Fitting a minibinder to a MazG-like protein

How does a small protein grip a surface that mixes exposed hydrophobic groups with charges and amides? This site on a MazG-like protein from Actinomycetes has tryptophans in its loops and a helix on which glycines leave backbone exposed beside an arginine. Covering it displaces water from polar and nonpolar groups alike.

The target sequence is: MTNPLSDARDQALEVRKLYEILEERFNGKTWSMHELQIGFANDVGNIGRLLLAEEGTWNIDGDARAELEHKLSETMWWVFVLADKLNIDITAAYPQTMEKIQAALEETISKTAE

The starting binder, 79 residues long, is: SNPDRAIELLRGQLENVQEMFENVKADGNEKKKQVLILDARVLYDSTKAYMDSGEVNDEQKAALREIARTLEDILEELQ

Predicted structure:
Amino acid sequence: MTNPLSDARDQALEVRKLYEILEERFNGKTWSMHELQIGFANDVGNIGRLLLAEEGTWNIDGDARAELEHKLSETMWWVFVLADKLNIDITAAYPQTMEKIQAALEETISKTAE
Amino acid sequence: SNPDRAIELLRGQLENVQEMFENVKADGNEKKKQVLILDARVLYDSTKAYMDSGEVNDEQKAALREIARTLEDILEELQ
């Protein structure tokens, strides 16, 4: 039985462990929730600029598509890291949230089809 | 230290915001302006939360205050 979301989370957390080793080695402690949030927020801001670059309305050095792939992947990483630090089982929470949203949207679509 | 590394990251993002700010002032592009305002607000809120977190010393708090003031000035000009 495979769960690709669980596999992705586990991989992201293994990478986080490597970051934590370096953070402790060079800075004496791992990043706090606020420091992690700063990293996440910065990558979200970078995605906004990269979307403008993809459209040709903002100049960057390099390949906007390749950088978007990298930053979107890092954004997924941040989500797994933040969830883990908050003790949220994201592999359970995500499908439950999607089911609730889907049901609400299907109801709205049904009600407005008339 | 972790606070010094986080401040370094925030300064790098502030530079990106400032570059976009000068660009928007020159061409008035509405899409860029909206991206800039969102980015600056998020960065400001993150900076203020960290400043108030109790995780930084007085020198680090002063650095964060300067970052927050710069962002506030940019947001005020765009309003």

All structures and binding effects here are computed predictions, with no experimental measurement behind them.

The binder presents its first two helices to the target. Each mutant is built on, and compared with, the working design, meaning the best so far. Edited positions always belong to the binder.

What happens with R to E at position 5 and Q to W at position 13?

Prediction: The mutant ranks higher and becomes the working design. On the first helix, E5 gains a hydrogen bond to target N27. W13 gives up glutamine's hydrogen bonds to target N46 and R49 and lies against A41 and N42. Either the new bond or the ring's broader surface could contribute.

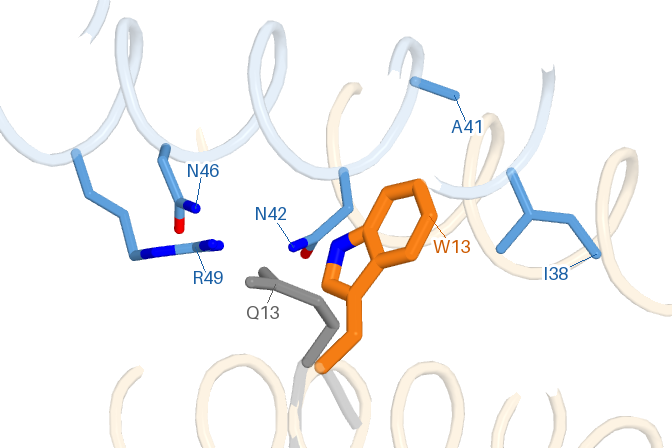
Q to W at position 13 near target A41, N42, N46 and R49, with the old side chain gray, the new one orange and target residues blue. Dashes in these pictures mark polar contacts in a single prediction; the text follows the consensus of the predictions, so the two can differ.

What about M to L at position 20 and D to N at position 39?

Prediction: Computed binding goes down. L20 keeps target W58 but loses methionine's reach to R49 and L52. On the second helix, neutral N39 touches target G45 and gives up the salt bridge to R49. The two effects cannot be separated here.

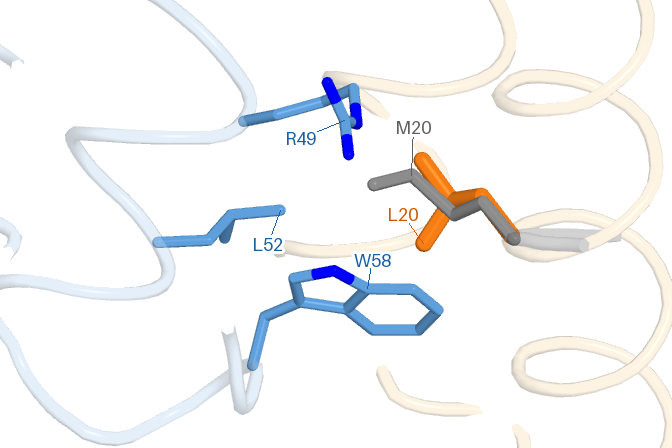
M to L at position 20, with target R49, L52 and W58.

How do A to L at position 6 and D to Q at position 39 fare?

Prediction: The mutant ranks far worse. L6 reaches target W31, E35 and I38, while Q39 trades the salt bridge for a hydrogen bond to target G45's backbone. Binder N2, M20 and Y50 lose contacts, suggesting that the larger side chains disturb the fit.

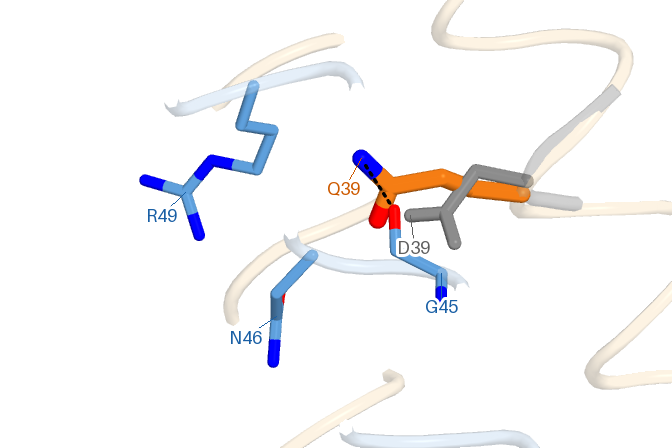
D to Q at position 39, with target G45, N46 and R49.

What follows from S to L at position 1 and E to S at position 5?

Prediction: The ranking is about the same, and the working design stays. L1 meets target Y19, while S5 loses the bond to target N27. Binder N2 also loses its hydrogen bonds, but binder P3 finds target L22 and N27, perhaps compensating.

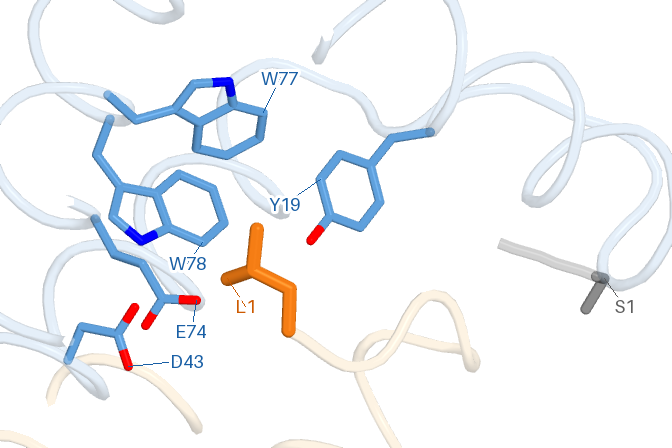
S to L at position 1, with the old binder overlaid on the new pose and target residues including Y19, W77 and W78.

What about N to W at position 2 and D to L at position 39?

Prediction: Predicted affinity decreases sharply. W2 hydrogen-bonds to target E35 but forfeits asparagine's bonds to target N27 and the backbone of K29 and T30. L39 touches target G45 and has no polar group to offer. The lost polar pairings may outweigh the added hydrophobic surface.

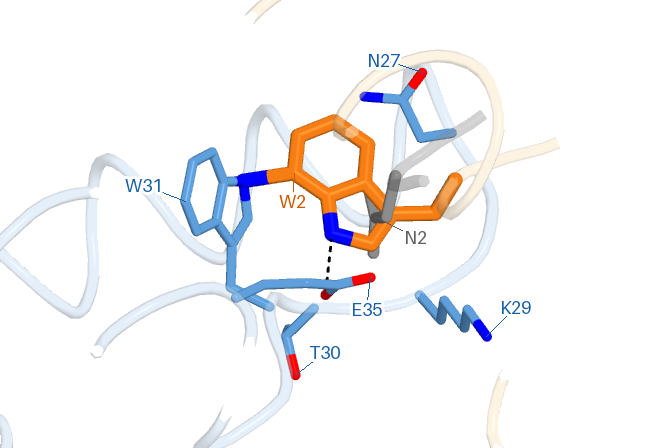
N to W at position 2, with target N27, K29, T30, W31 and E35.

How do N to K at position 2 and M to G at position 20 compare?

Prediction: This mutant ranks lower. K2 touches target N27 and K29 without asparagine's hydrogen bonds, and G20 only grazes target R49 and W58. Glycine also tends to destabilize helices, so either edit could be costly.

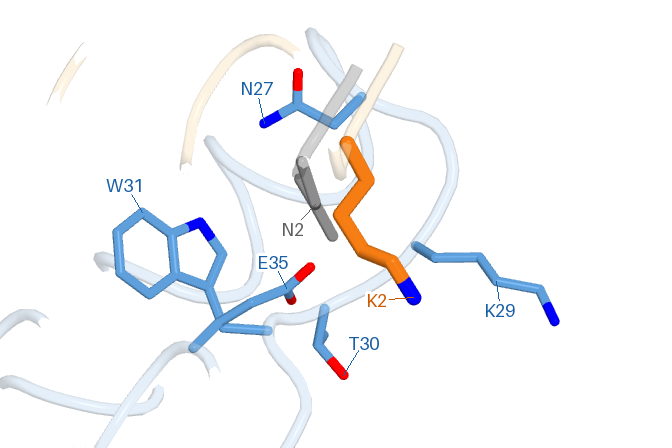
N to K at position 2, with target N27, K29, T30 and W31.

What happens with E to D at position 5 and N to M at position 29?

Prediction: Computed binding holds about level, and neither edit is kept. The shorter acid still hydrogen-bonds to target N27. M29, in a binder loop, settles against target T57 without evident benefit.

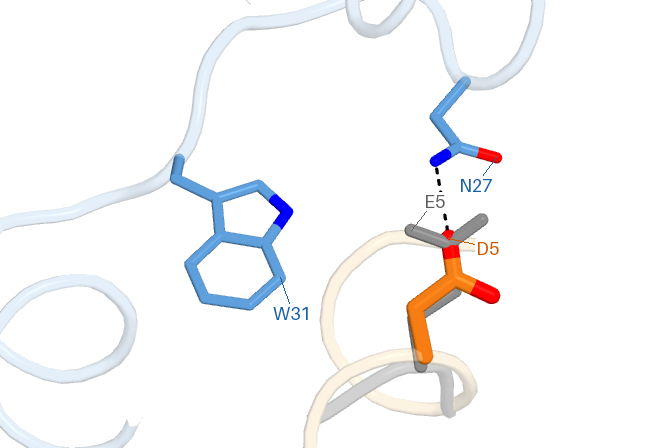
E to D at position 5, with target N27 and W31.

What of L to H at position 9 and K to S at position 32?

Prediction: The mutant is predicted to bind worse. H9 contacts target W31 in place of N42. S32 keeps target L52 but loses W58 and the bond to T57's backbone, probably for lack of reach. Binder N23 also lets go of target W58.

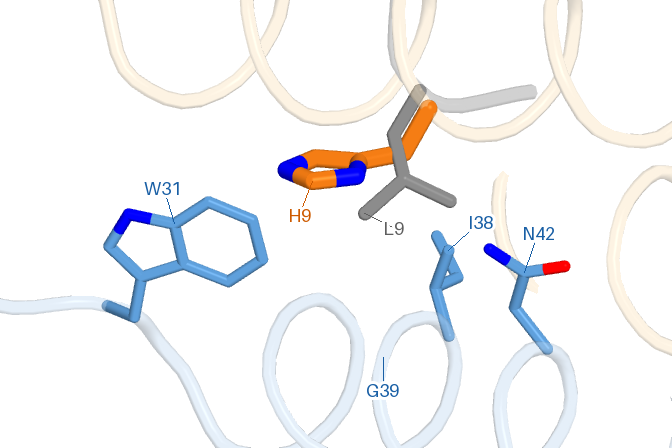
L to H at position 9, with target W31, I38 and N42.

How do V to Y at position 35 and D to E at position 39 fare?

Prediction: The ranking is essentially unchanged, so the working design stands. Y35 covers target G48 and L52 as valine does. E39 preserves the salt bridge to target R49 and also touches G45. Both appear to do the old jobs with larger side chains.

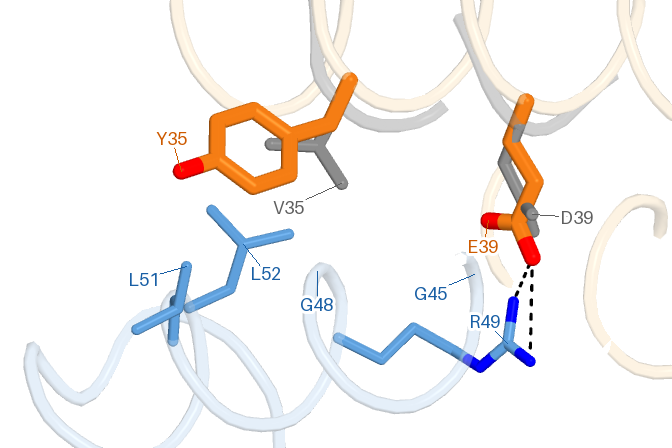
V to Y at position 35 and D to E at position 39, with target G45, G48, R49 and L52.

What about M to F at position 20 and S to A at position 46?

Prediction: Computed binding goes down steeply. F20 keeps methionine's partners, and A46 loses only a glancing contact with target A41. However, binder N16 loses target R49, and binder E19 and N23 lose target W58. The rigid ring may be displacing its neighbors.

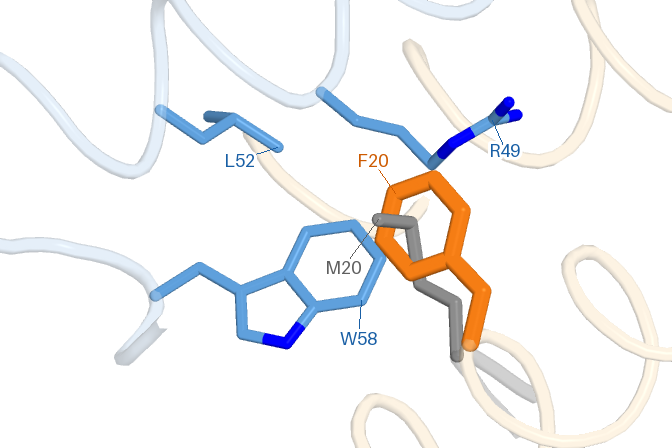
M to F at position 20, with target R49, L52 and W58.

What follows from N to L at position 23 and S to L at position 53?

Prediction: The mutant ranks far lower. The leucines keep the same target partners, W58 and H34 respectively, while binder E55 loses its hydrogen bond to target S32. With other contacts gained, the size of the drop is not readily explained.

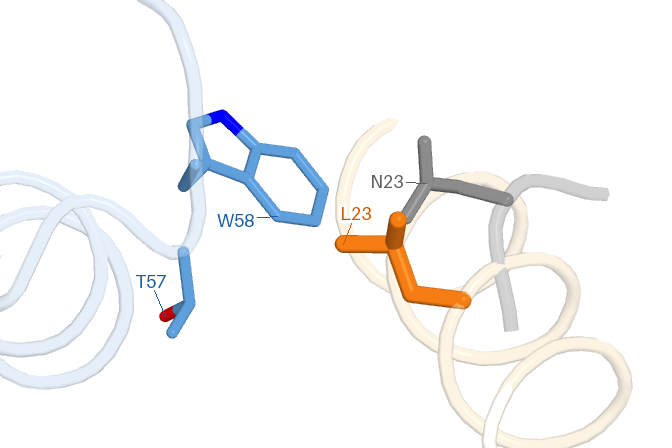
N to L at position 23, with target T57 and W58.

What happens with E to Q at position 5 and W to A at position 13?

Prediction: Predicted affinity stays about the same, and neither edit carries forward. Q5 keeps the bond to target N27 and also rests against it. A13 loses most of the ring's contact with target A41 and N42, so tryptophan seems dispensable in this setting.

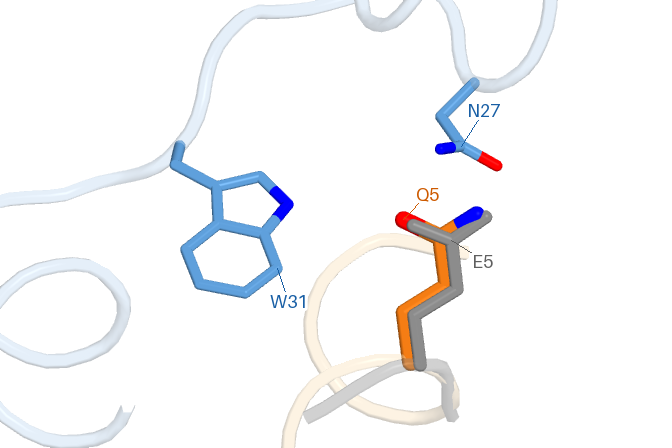
E to Q at position 5, with target N27 and W31.

How do D to N at position 39 and V to L at position 42 compare?

Prediction: Computed binding goes up, and both edits join the working design. N39 exchanges the salt bridge with target R49 for a hydrogen bond to G45's backbone. L42 lies against target A41, which valine scarcely reaches. Since N39 also appears in a lower-ranking mutant, either leucine supplies the gain or asparagine's value depends on its neighbors.

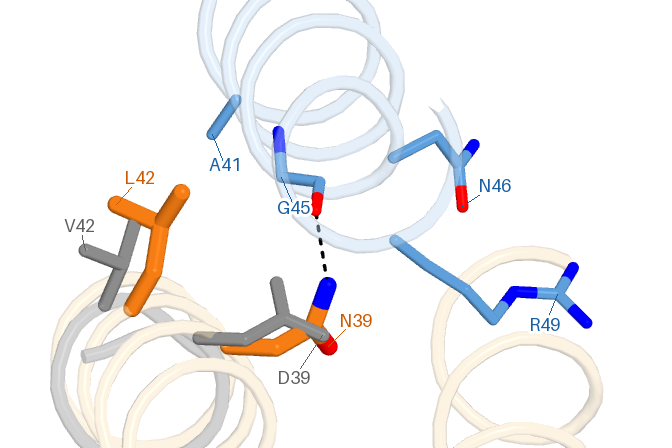
D to N at position 39 and V to L at position 42, with target A41, G45 and R49.

What of N to W at position 16 and M to L at position 20?

Prediction: The mutant ranks better, and both edits are kept. Where N16 has no lasting contact, W16 spans target G45, N46, R49 and W58. L20 retains target W58 but releases R49. Tryptophan's flat face suits exposed backbone and arginine, and it plausibly takes over surface that leucine leaves uncovered.

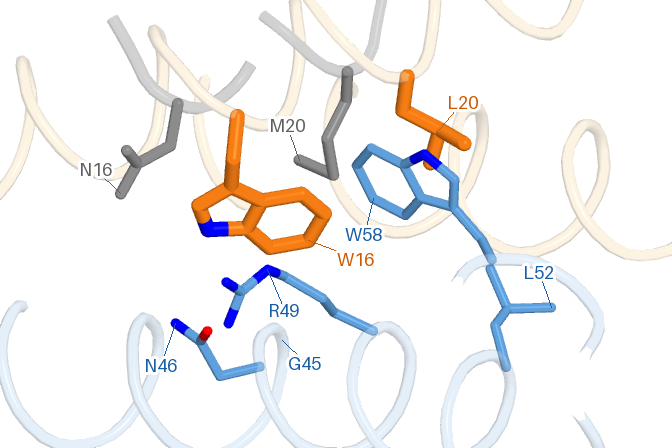
N to W at position 16 and M to L at position 20, with target G45, N46, R49 and W58.

What about L to I at position 9 and W to A at position 13?

Prediction: The mutant is predicted to bind far worse. I9 adds target W31 and I38 to its N42 contact, but A13 largely vacates target A41 and N42, and binder W16 loses target G45. Given the earlier tolerance of alanine, either isoleucine is costly or W13 matters more among its present neighbors.

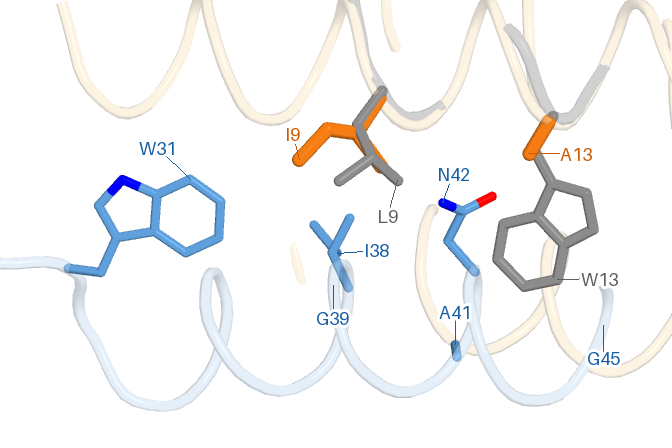
L to I at position 9 and W to A at position 13, with target W31, I38, A41 and N42.

How do N to H at position 23 and E to K at position 76 fare?

Prediction: The ranking is about level, and neither edit is kept. H23 still touches target W58, though without asparagine's hydrogen bond. Position 76, on the third helix, has no sustained target contact with either charge.

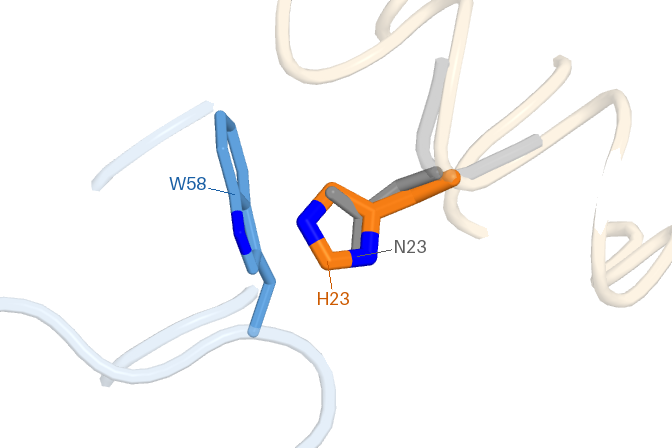
N to H at position 23, with target W58.

The best design overall carries E5, W13, W16, L20, N39 and L42. It ranks far better than the start, and its interface is confidently predicted.

Its sequence is: SNPDEAIELLRGWLEWVQELFENVKADGNEKKKQVLILNARLLYDSTKAYMDSGEVNDEQKAALREIARTLEDILEELQ

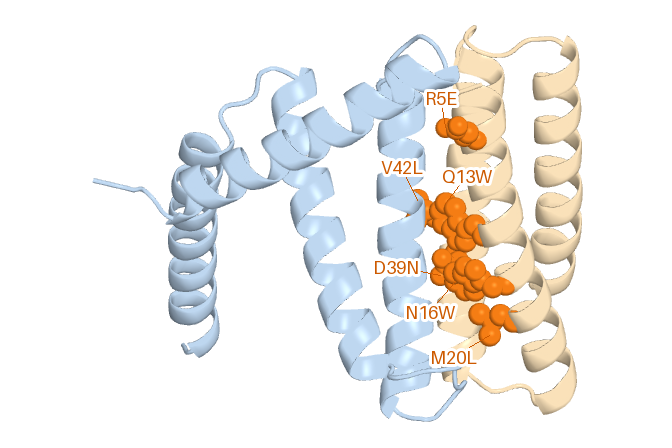
The final complex, with the target pale blue, the binder pale orange and side chains that differ from the start as orange spheres.

What does this target want from a binder? The predictions favor broad coverage of the target helix from A41 to R49, using tryptophans at binder positions 13 and 16 and leucines at 9 and 42. Alongside L42, they favor asparagine at 39 bonded to target backbone, so a salt bridge there appears optional. Binder E19, L20, N23 and the long K32 surround target W58, while binder V35 covers target G48 and L52.

Toward the edges, the favored design uses a small amide at position 2 to bond with target N27, K29 and T30, and a polar side chain at 5. Binder L10 and Y50 cover target I38, and binder K31 pairs with target E55, though these positions go untested.

Because the edits come in pairs, warnings about single residues are tentative. The predictions disfavor mutants with tryptophan or lysine at 2, histidine or isoleucine at 9, glycine or phenylalanine at 20, serine at 32, glutamine or leucine at 39, or leucine at 6, 23 or 53. They favor added bulk mainly where it reaches uncovered surface on the target's central helix.